Interviewer: The target is the dimethylsulfoniopropionate lyase DddW from Roseobacteraceae.

Target sequence: MKPLPVHVPVDGPAPEHWNDATKGSVMFRTLVDGSHGPTAGLVQGIATIAPGQTEAPHHHDIAETAYVLGGTGSVTLGDRTLEIRPGDSVYIPPQCRHAWTASDSDQLRFLYTFPADRFDDVSYHFERAA

Starting minibinder: SPDEEFEAFLAAAWKQLGRLLRELRALALEKKRITSGKGRRRYERRARRLKAEARVFLAELQAQQAKRPSQDTDDMIERVKWMLSQLQ

In silico complex, binder last:
């Protein structure tokens, strides 16, 4: 397949959610995705987490980067929890357990990127809820 | 002032949404552990109660959005709609 340039307007794909409330209240939009257009090698989207909410711990078989667009909160990486704020970048290696928590005062918004052709190729492995 | 009142609405609405989302997650965990007919009926009563609360809250958010549009209110509406979809 030959990748081609694309432009995804800000009002592009509709918001998505995990269809399992135990995974947390995460609203995400995958903007660059080989399922939506002739792209390959990179997936990009935006996730938001409501104040005080957490995306449940999980890992995936490929790396992820995230860039915080707005709000404050924390990210759990393995056994460490780090505070994050707008402008921060996070690198998550393959198989690395992680979870995202928004502060009680703001929605946490971040840009996520995967080195994959399509978002559906990223296999999410959620831990069992306590 | 009108701006202070609007910000107070948003703060209260985010707090209410957080409460409803915590209840939704608790119910989802409970649903995975149902082992009896009694447990299923309890879950169903709690789920119906949460659905009713979410519908009232959705109407309040939609009324506020019509009066003074904002991205915060839009995002809350989207999340309540998702919540309702999880309770069907």
């Amino acid at each position: 397949m030959k990748p081609l340039p694309v432009h995804v307007p800000v009002d592009g794909p509709a918001p998505e959610h995990w269809n399992d409330a135990t995974k947390g209240s995460v609203m995400f939009r995958t903007l660059v995705d080989g399922s939506h257009g002739p792209t390959a090698g990179l997936v990009q989207g935006i996730a938001t987490i409501a104040p005080g909410q957490t995306e449940a711990p999980h890992h995936h078989d490929i790396a992820e980067t995230a860039y915080v667009l707005g709000g404050t909160g924390s990210v759990t990486l393995g056994d460490r929890t780090l505070e994050i704020r707008p402008g921060d970048s996070v690198y998550i290696p393959p198989q690395c357990r992680h979870a995202w928590t928004a502060s009680d005062s703001d929605q946490l918004r971040f840009l996520y990127t995967f080195p994959a052709d399509r978002f559906d190729d990223v296999s999410y492995h959620f831990e069992r809820a306590a | 002032s009108p701006d202070e009142e609007f910000e107070a609405f948003l703060a209260a609405a985010w707090k209410q949404l957080g409460r409803l989302l915590r209840e939704l997650r608790a119910l989802a965990l409970e649903k995975k552990r149902i082992t009896s007919g009694k447990g299923r009926r309890r879950y169903e009563r709690r789920a119906r109660r949460l659905k009713a609360e979410a519908r009232v809250f959705l109407a309040e958010l939609q009324a506020q959005q019509a009066k003074r549009p904002s991205q915060d209110t839009d995002d809350m509406i989207e999340r309540v709609k998702w919540m309702l979809s999880q309770l069907q």

Every structure here, and every gain, loss or tie, is a computed estimate rather than a measurement.

What happens with threonine in place of the binder's Lys32 and glutamine in place of Arg79?

Designer: The modelled interface improves, and this becomes the parent sequence. On helix 1, position 32 gives up its salt bridge to the target's Asp20. On helix 3, position 79 trades hydrogen bonds to the target's Ser25, Thr48 and Gln107 for packing against Met27. Helix 1 gains contacts elsewhere, which may compensate, but neither mutation can be credited alone.

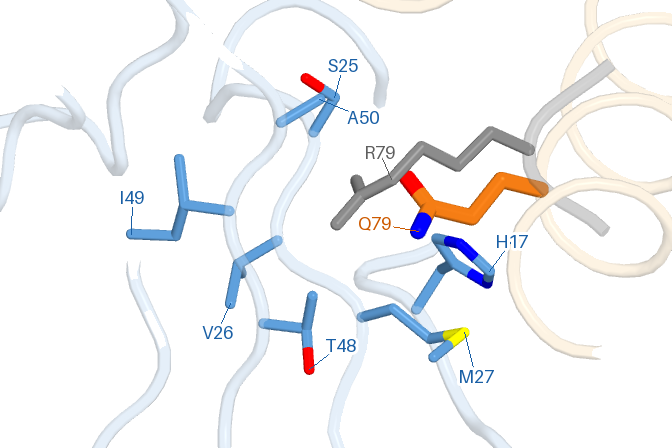
Glutamine in place of Arg79 near the target's Ser25, Met27 and Thr48, with old side chain gray, new orange and target residues blue. In every panel, a dashed line is a polar contact in that particular model; the text counts only contacts that most of the models share.

Interviewer: And glutamate in place of Trp14, with arginine in place of Lys15?

Designer: The modelled interface deteriorates sharply. On helix 1, tryptophan covers the target's Thr48, Ala50, Pro51 and Gln107; glutamate reaches only the last two. Position 15 makes little contact either way, so losing the broad ring is the likelier cause.

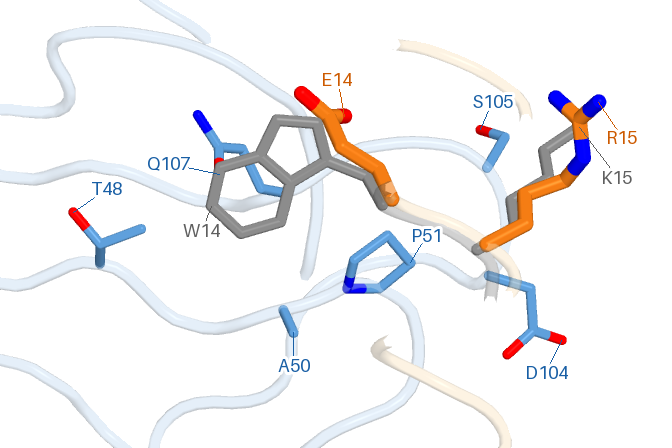
Glutamate in place of Trp14 and arginine in place of Lys15, near the target's Ala50, Pro51 and Gln107.

Interviewer: What about arginine in place of Leu24 and glutamine in place of Glu78?

Designer: The interface deteriorates. Both keep their target partners, Ala21 and Pro15 respectively, but the binder's Ala28 and Trp82 lose contact with that alanine. A charged side chain may suit this small nonpolar patch poorly.

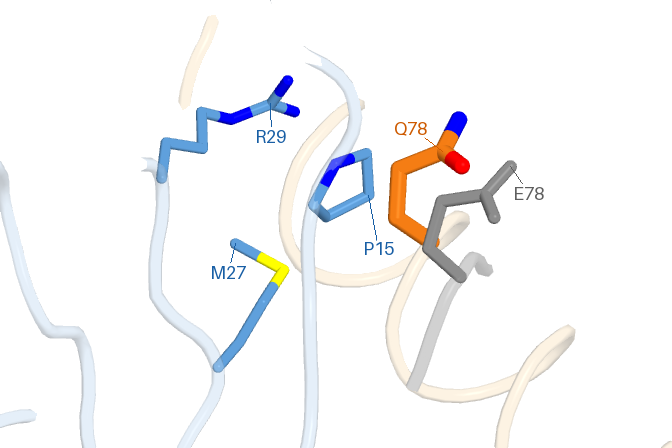
Glutamine in place of Glu78, near the target's Pro15, Met27 and Arg29.

Interviewer: Arginine in place of Trp14, and methionine in place of Gln86?

Designer: A large deterioration follows. Arginine forms a salt bridge with the target's Asp106 but keeps only Pro51 of tryptophan's packing partners. Methionine, on helix 3, exchanges a hydrogen bond to the target's Asn19 for packing. Again, the missing ring is a plausible cause.

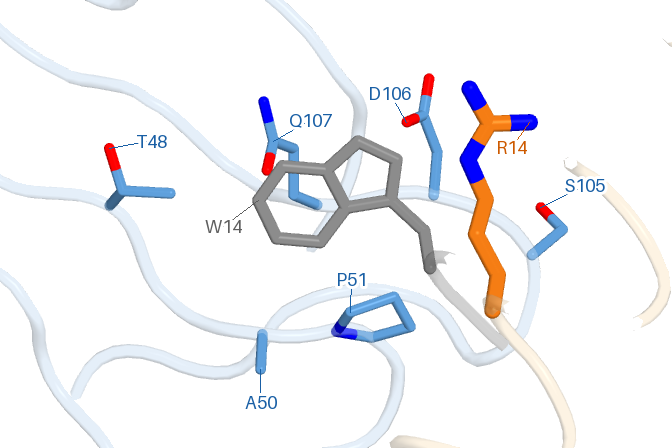
Arginine in place of Trp14, near the target's Pro51 and Asp106.

Interviewer: How does phenylalanine in place of Leu29 fare?

Designer: It improves the modelled interface and joins the parent sequence. This helix 1 position still rests on the target's Thr22 and now reaches Ala129 too, suggesting that the larger ring covers more surface.

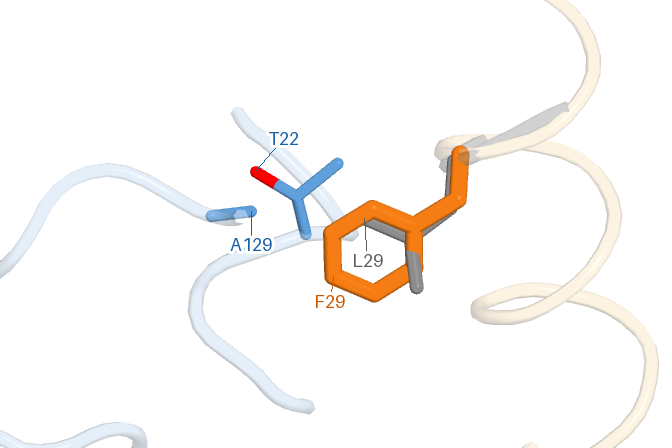
Phenylalanine in place of Leu29, near the target's Thr22 and Ala129.

Interviewer: And arginine in place of Gly18?

Designer: The interface deteriorates. Glycine's backbone hydrogen bond to the target's Gln53 gives way to contacts with Pro51, Gly52 and Asp104. Nearby on helix 1, Trp14 and Leu17 both leave the target's Ala50, so the long side chain may shift its neighbours.

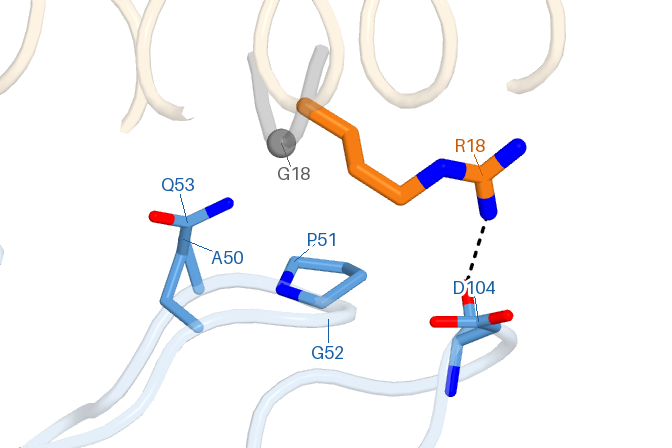
Arginine in place of Gly18, near the target's Pro51, Gly52 and Asp104.

Interviewer: What of leucine in place of Phe29, with glutamate in place of Asp75?

Designer: This design deteriorates as well. Leucine undoes the earlier gain, losing the target's Ala129. On helix 3, aspartate pairs with the target's Arg29 and Arg109, while the longer glutamate keeps only Arg109. Either loss could contribute.

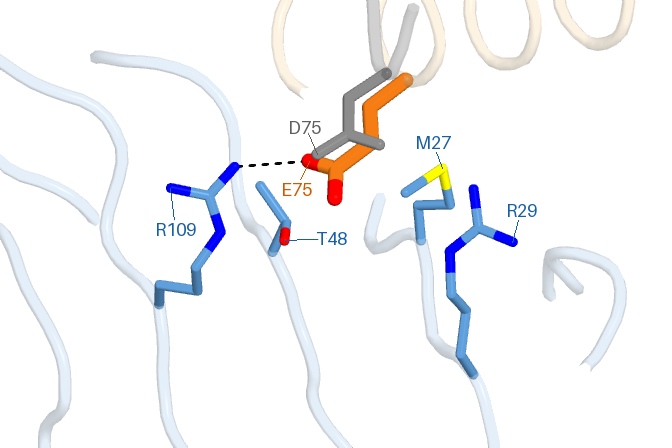
Glutamate in place of Asp75, near the target's Met27, Arg29 and Arg109.

Interviewer: Glutamate in place of Lys15?

Designer: The modelled interface deteriorates. Lysine lies against the target's Ser105, whereas glutamate makes no lasting contact. The target's Asp104 and Asp106 flank that serine and probably repel another negative charge.

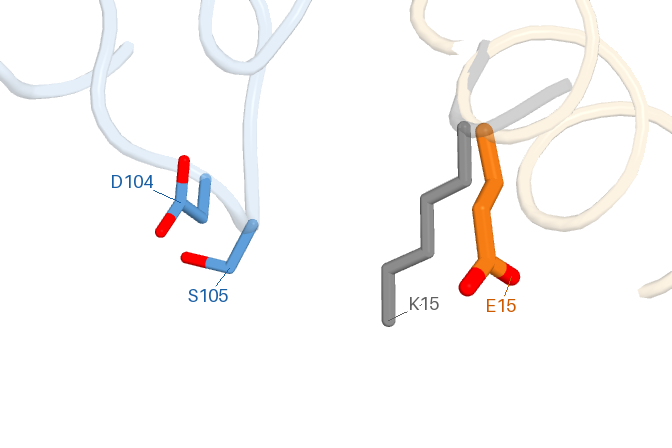
Glutamate in place of Lys15, near the target's Asp104 and Ser105.

Interviewer: Suppose we have asparagine in place of Leu24 and arginine in place of Phe29.

Designer: The deterioration is severe. Asparagine only grazes the target's Ala21, and arginine abandons Thr22 and Ala129. The binder's Arg25 and Ala28 lose contacts too. Two polar replacements apparently loosen helix 1 from this short target helix.

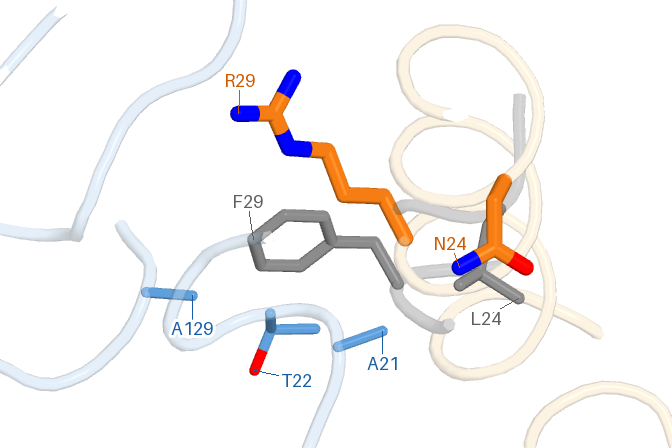
Asparagine in place of Leu24 and arginine in place of Phe29, near the target's Ala21, Thr22 and Ala129.

Interviewer: And leucine in place of both Arg22 and Asp74?

Designer: The interface deteriorates. Arg22 on helix 1 and Asp74 on helix 3 only brush the target, so contacts explain little. Each lies near an opposite charge, the target's Asp104 and Arg29 respectively, and leucine may forfeit that attraction.

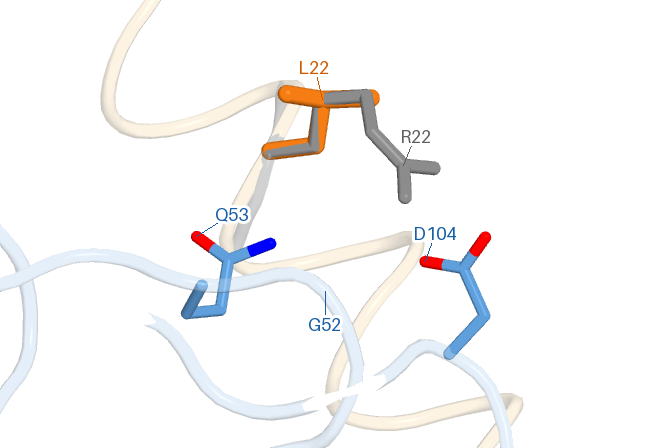
Leucine in place of Arg22, near the target's Gly52, Gln53 and Asp104.

Interviewer: What does methionine in place of Lys15 do?

Designer: The modelled interface is essentially unchanged, so the parent sequence keeps lysine. Methionine adds the target's Pro51 and Asp104 to the Ser105 contact without benefit. A positive charge seems dispensable here, though a negative one is unwelcome.

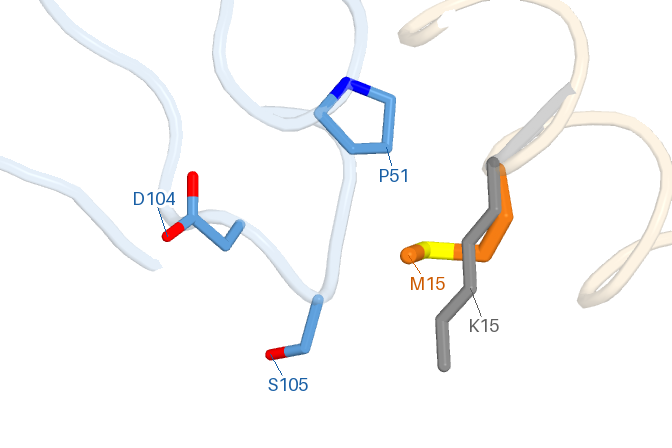
Methionine in place of Lys15, near the target's Pro51, Asp104 and Ser105.

Interviewer: Arginine in place of Leu21, with histidine in place of Arg25?

Designer: The interface deteriorates badly. In the parent sequence, these helix 1 residues pack against the target's Ser25 and Gln53 and hydrogen-bond to its Thr22 backbone, respectively. The mutated binder cannot be placed reliably, so new contacts cannot explain the result.

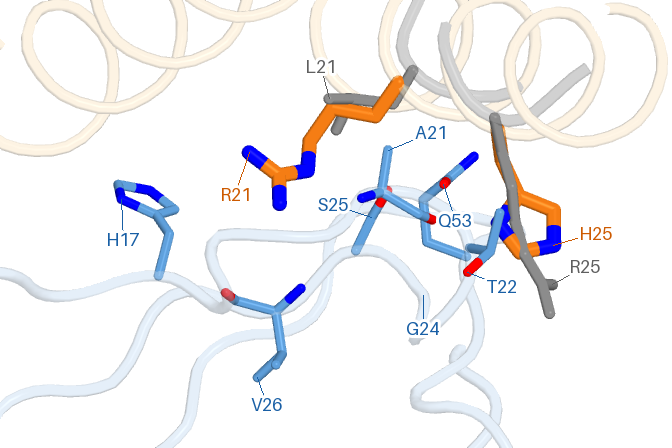
Arginine in place of Leu21 and histidine in place of Arg25, near the target's Thr22, Ser25 and Gln53.

Interviewer: How about tyrosine in place of Gln79?

Designer: The modelled interface deteriorates. Glutamine packs only against the target's Met27, while tyrosine adds His17, Ser25, Ala50 and several backbone hydrogen bonds. The binder's Ala28 loses the target's Thr22, but the contacts offer no clear explanation. More contacts need not mean a better design.

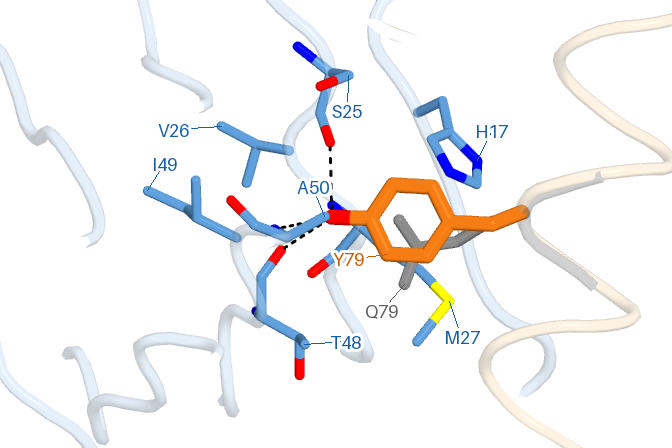
Tyrosine in place of Gln79, near the target's His17, Ser25, Met27 and Ala50.

Interviewer: And leucine in place of Gly18, with threonine in place of Leu21?

Designer: The modelled interface improves, and both enter the parent sequence. Leucine packs against the target's Pro51 and Asp104. Threonine retains Ser25 and Gln53 and takes over the backbone hydrogen bond to Gln53. The binder's Trp14 shifts from the target's Thr48 and Ala50 toward Ser105 and Asp106. Gaining bulk at one position while shedding it a turn away may seat the helix better.

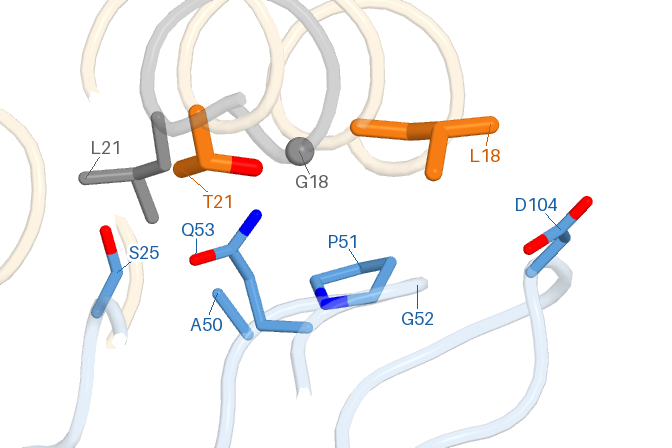
Leucine in place of Gly18 and threonine in place of Leu21, near the target's Ser25, Pro51, Gln53 and Asp104.

Interviewer: Serine in place of Asp72?

Designer: The interface holds about level, and the mutation is not kept. This helix 3 aspartate only skims the target's Gln107, so there is probably little to lose when serine drops that contact.

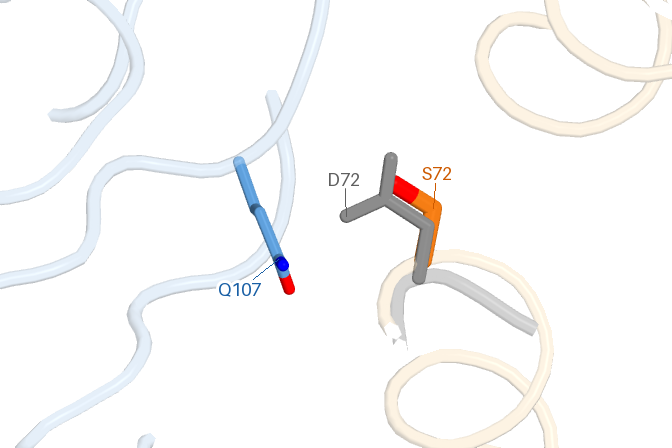
Serine in place of Asp72, near the target's Gln107.

Interviewer: What about valine in place of Leu17 and alanine in place of Thr21?

Designer: The interface deteriorates steeply. Valine still meets the target's Pro51, and alanine keeps Gln53 but loses Ser25. The binder's Trp14 and Asp75 also shed contacts. Shrinking both side chains may leave the interface underpacked.

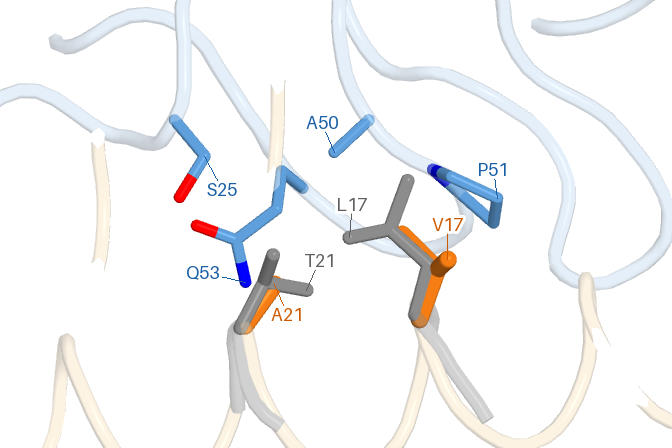
Valine in place of Leu17 and alanine in place of Thr21, near the target's Ser25, Pro51 and Gln53.

Interviewer: Leucine in place of Phe29, with aspartate in place of Glu78?

Designer: Here the deterioration is large. Both smaller residues keep their target partners, Thr22 for position 29 and Pro15 and Met27 for position 78. The binder's Trp14 and Arg25 each lose a contact, but that hardly explains the size of the drop.

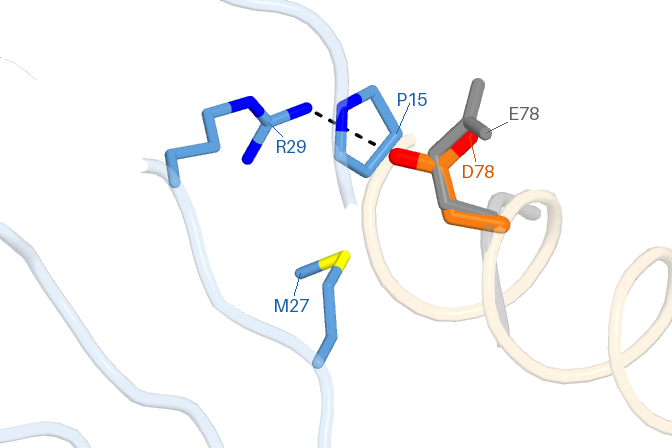
Aspartate in place of Glu78, near the target's Pro15, Met27 and Arg29.

Interviewer: And phenylalanine in place of Leu24, with alanine in place of Arg25?

Designer: The modelled interface deteriorates. Phenylalanine still packs against the target's Ala21, but alanine cannot replace arginine's hydrogen bonds to the target's Thr22 and Thr54 backbones. That is the likelier cost.

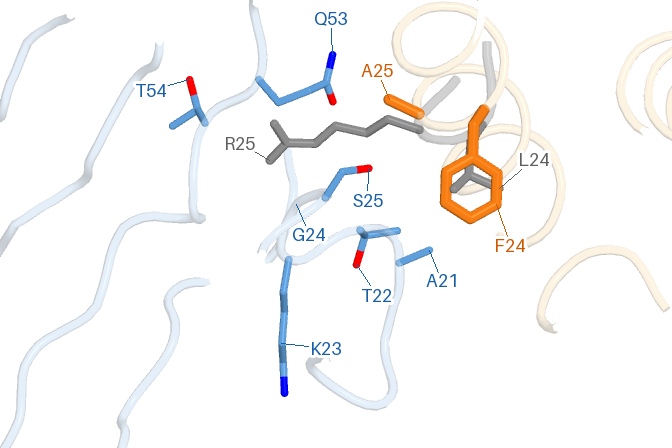
Phenylalanine in place of Leu24 and alanine in place of Arg25, near the target's Ala21, Thr22 and Thr54.

Interviewer: Which design is best overall?

Designer: The one carrying Leu18, Thr21, Phe29, Thr32 and Gln79. Its interface is confidently predicted and greatly improved over the start.

Final sequence: SPDEEFEAFLAAAWKQLLRLTRELRALAFEKTRITSGKGRRRYERRARRLKAEARVFLAELQAQQAKRPSQDTDDMIEQVKWMLSQLQ

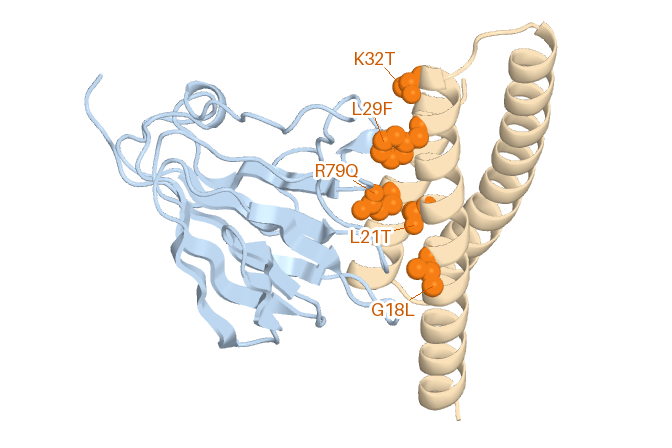
The final complex, with target pale blue, binder pale orange and side chains that differ from the start as orange spheres.

Interviewer: What does this target want from a binder?

Designer: On helix 1, the predictions favor Trp14, Leu17 and Leu18 around the target's Pro51, and Thr21 against its Ser25 and Gln53. They favor nonpolar Leu24, Ala28 and Phe29 over the target's Ala21 and Thr22, with Arg25 bonding to target backbone.

On helix 3, they favor Asp75 and Glu78 beside the target's Met27, and glutamine over tyrosine at 79. Trp82, never varied, covers the target's His17, Ala21 and Ser25. The binder's Arg22 and Asp74 pair with the target's Asp104 and Arg29.

They disfavor glutamate at 15 and arginine at 18. Designs with charges at 14, polar residues at 24 or 29, or smaller side chains at both 17 and 21 also fare poorly, though those lessons rest on paired mutations.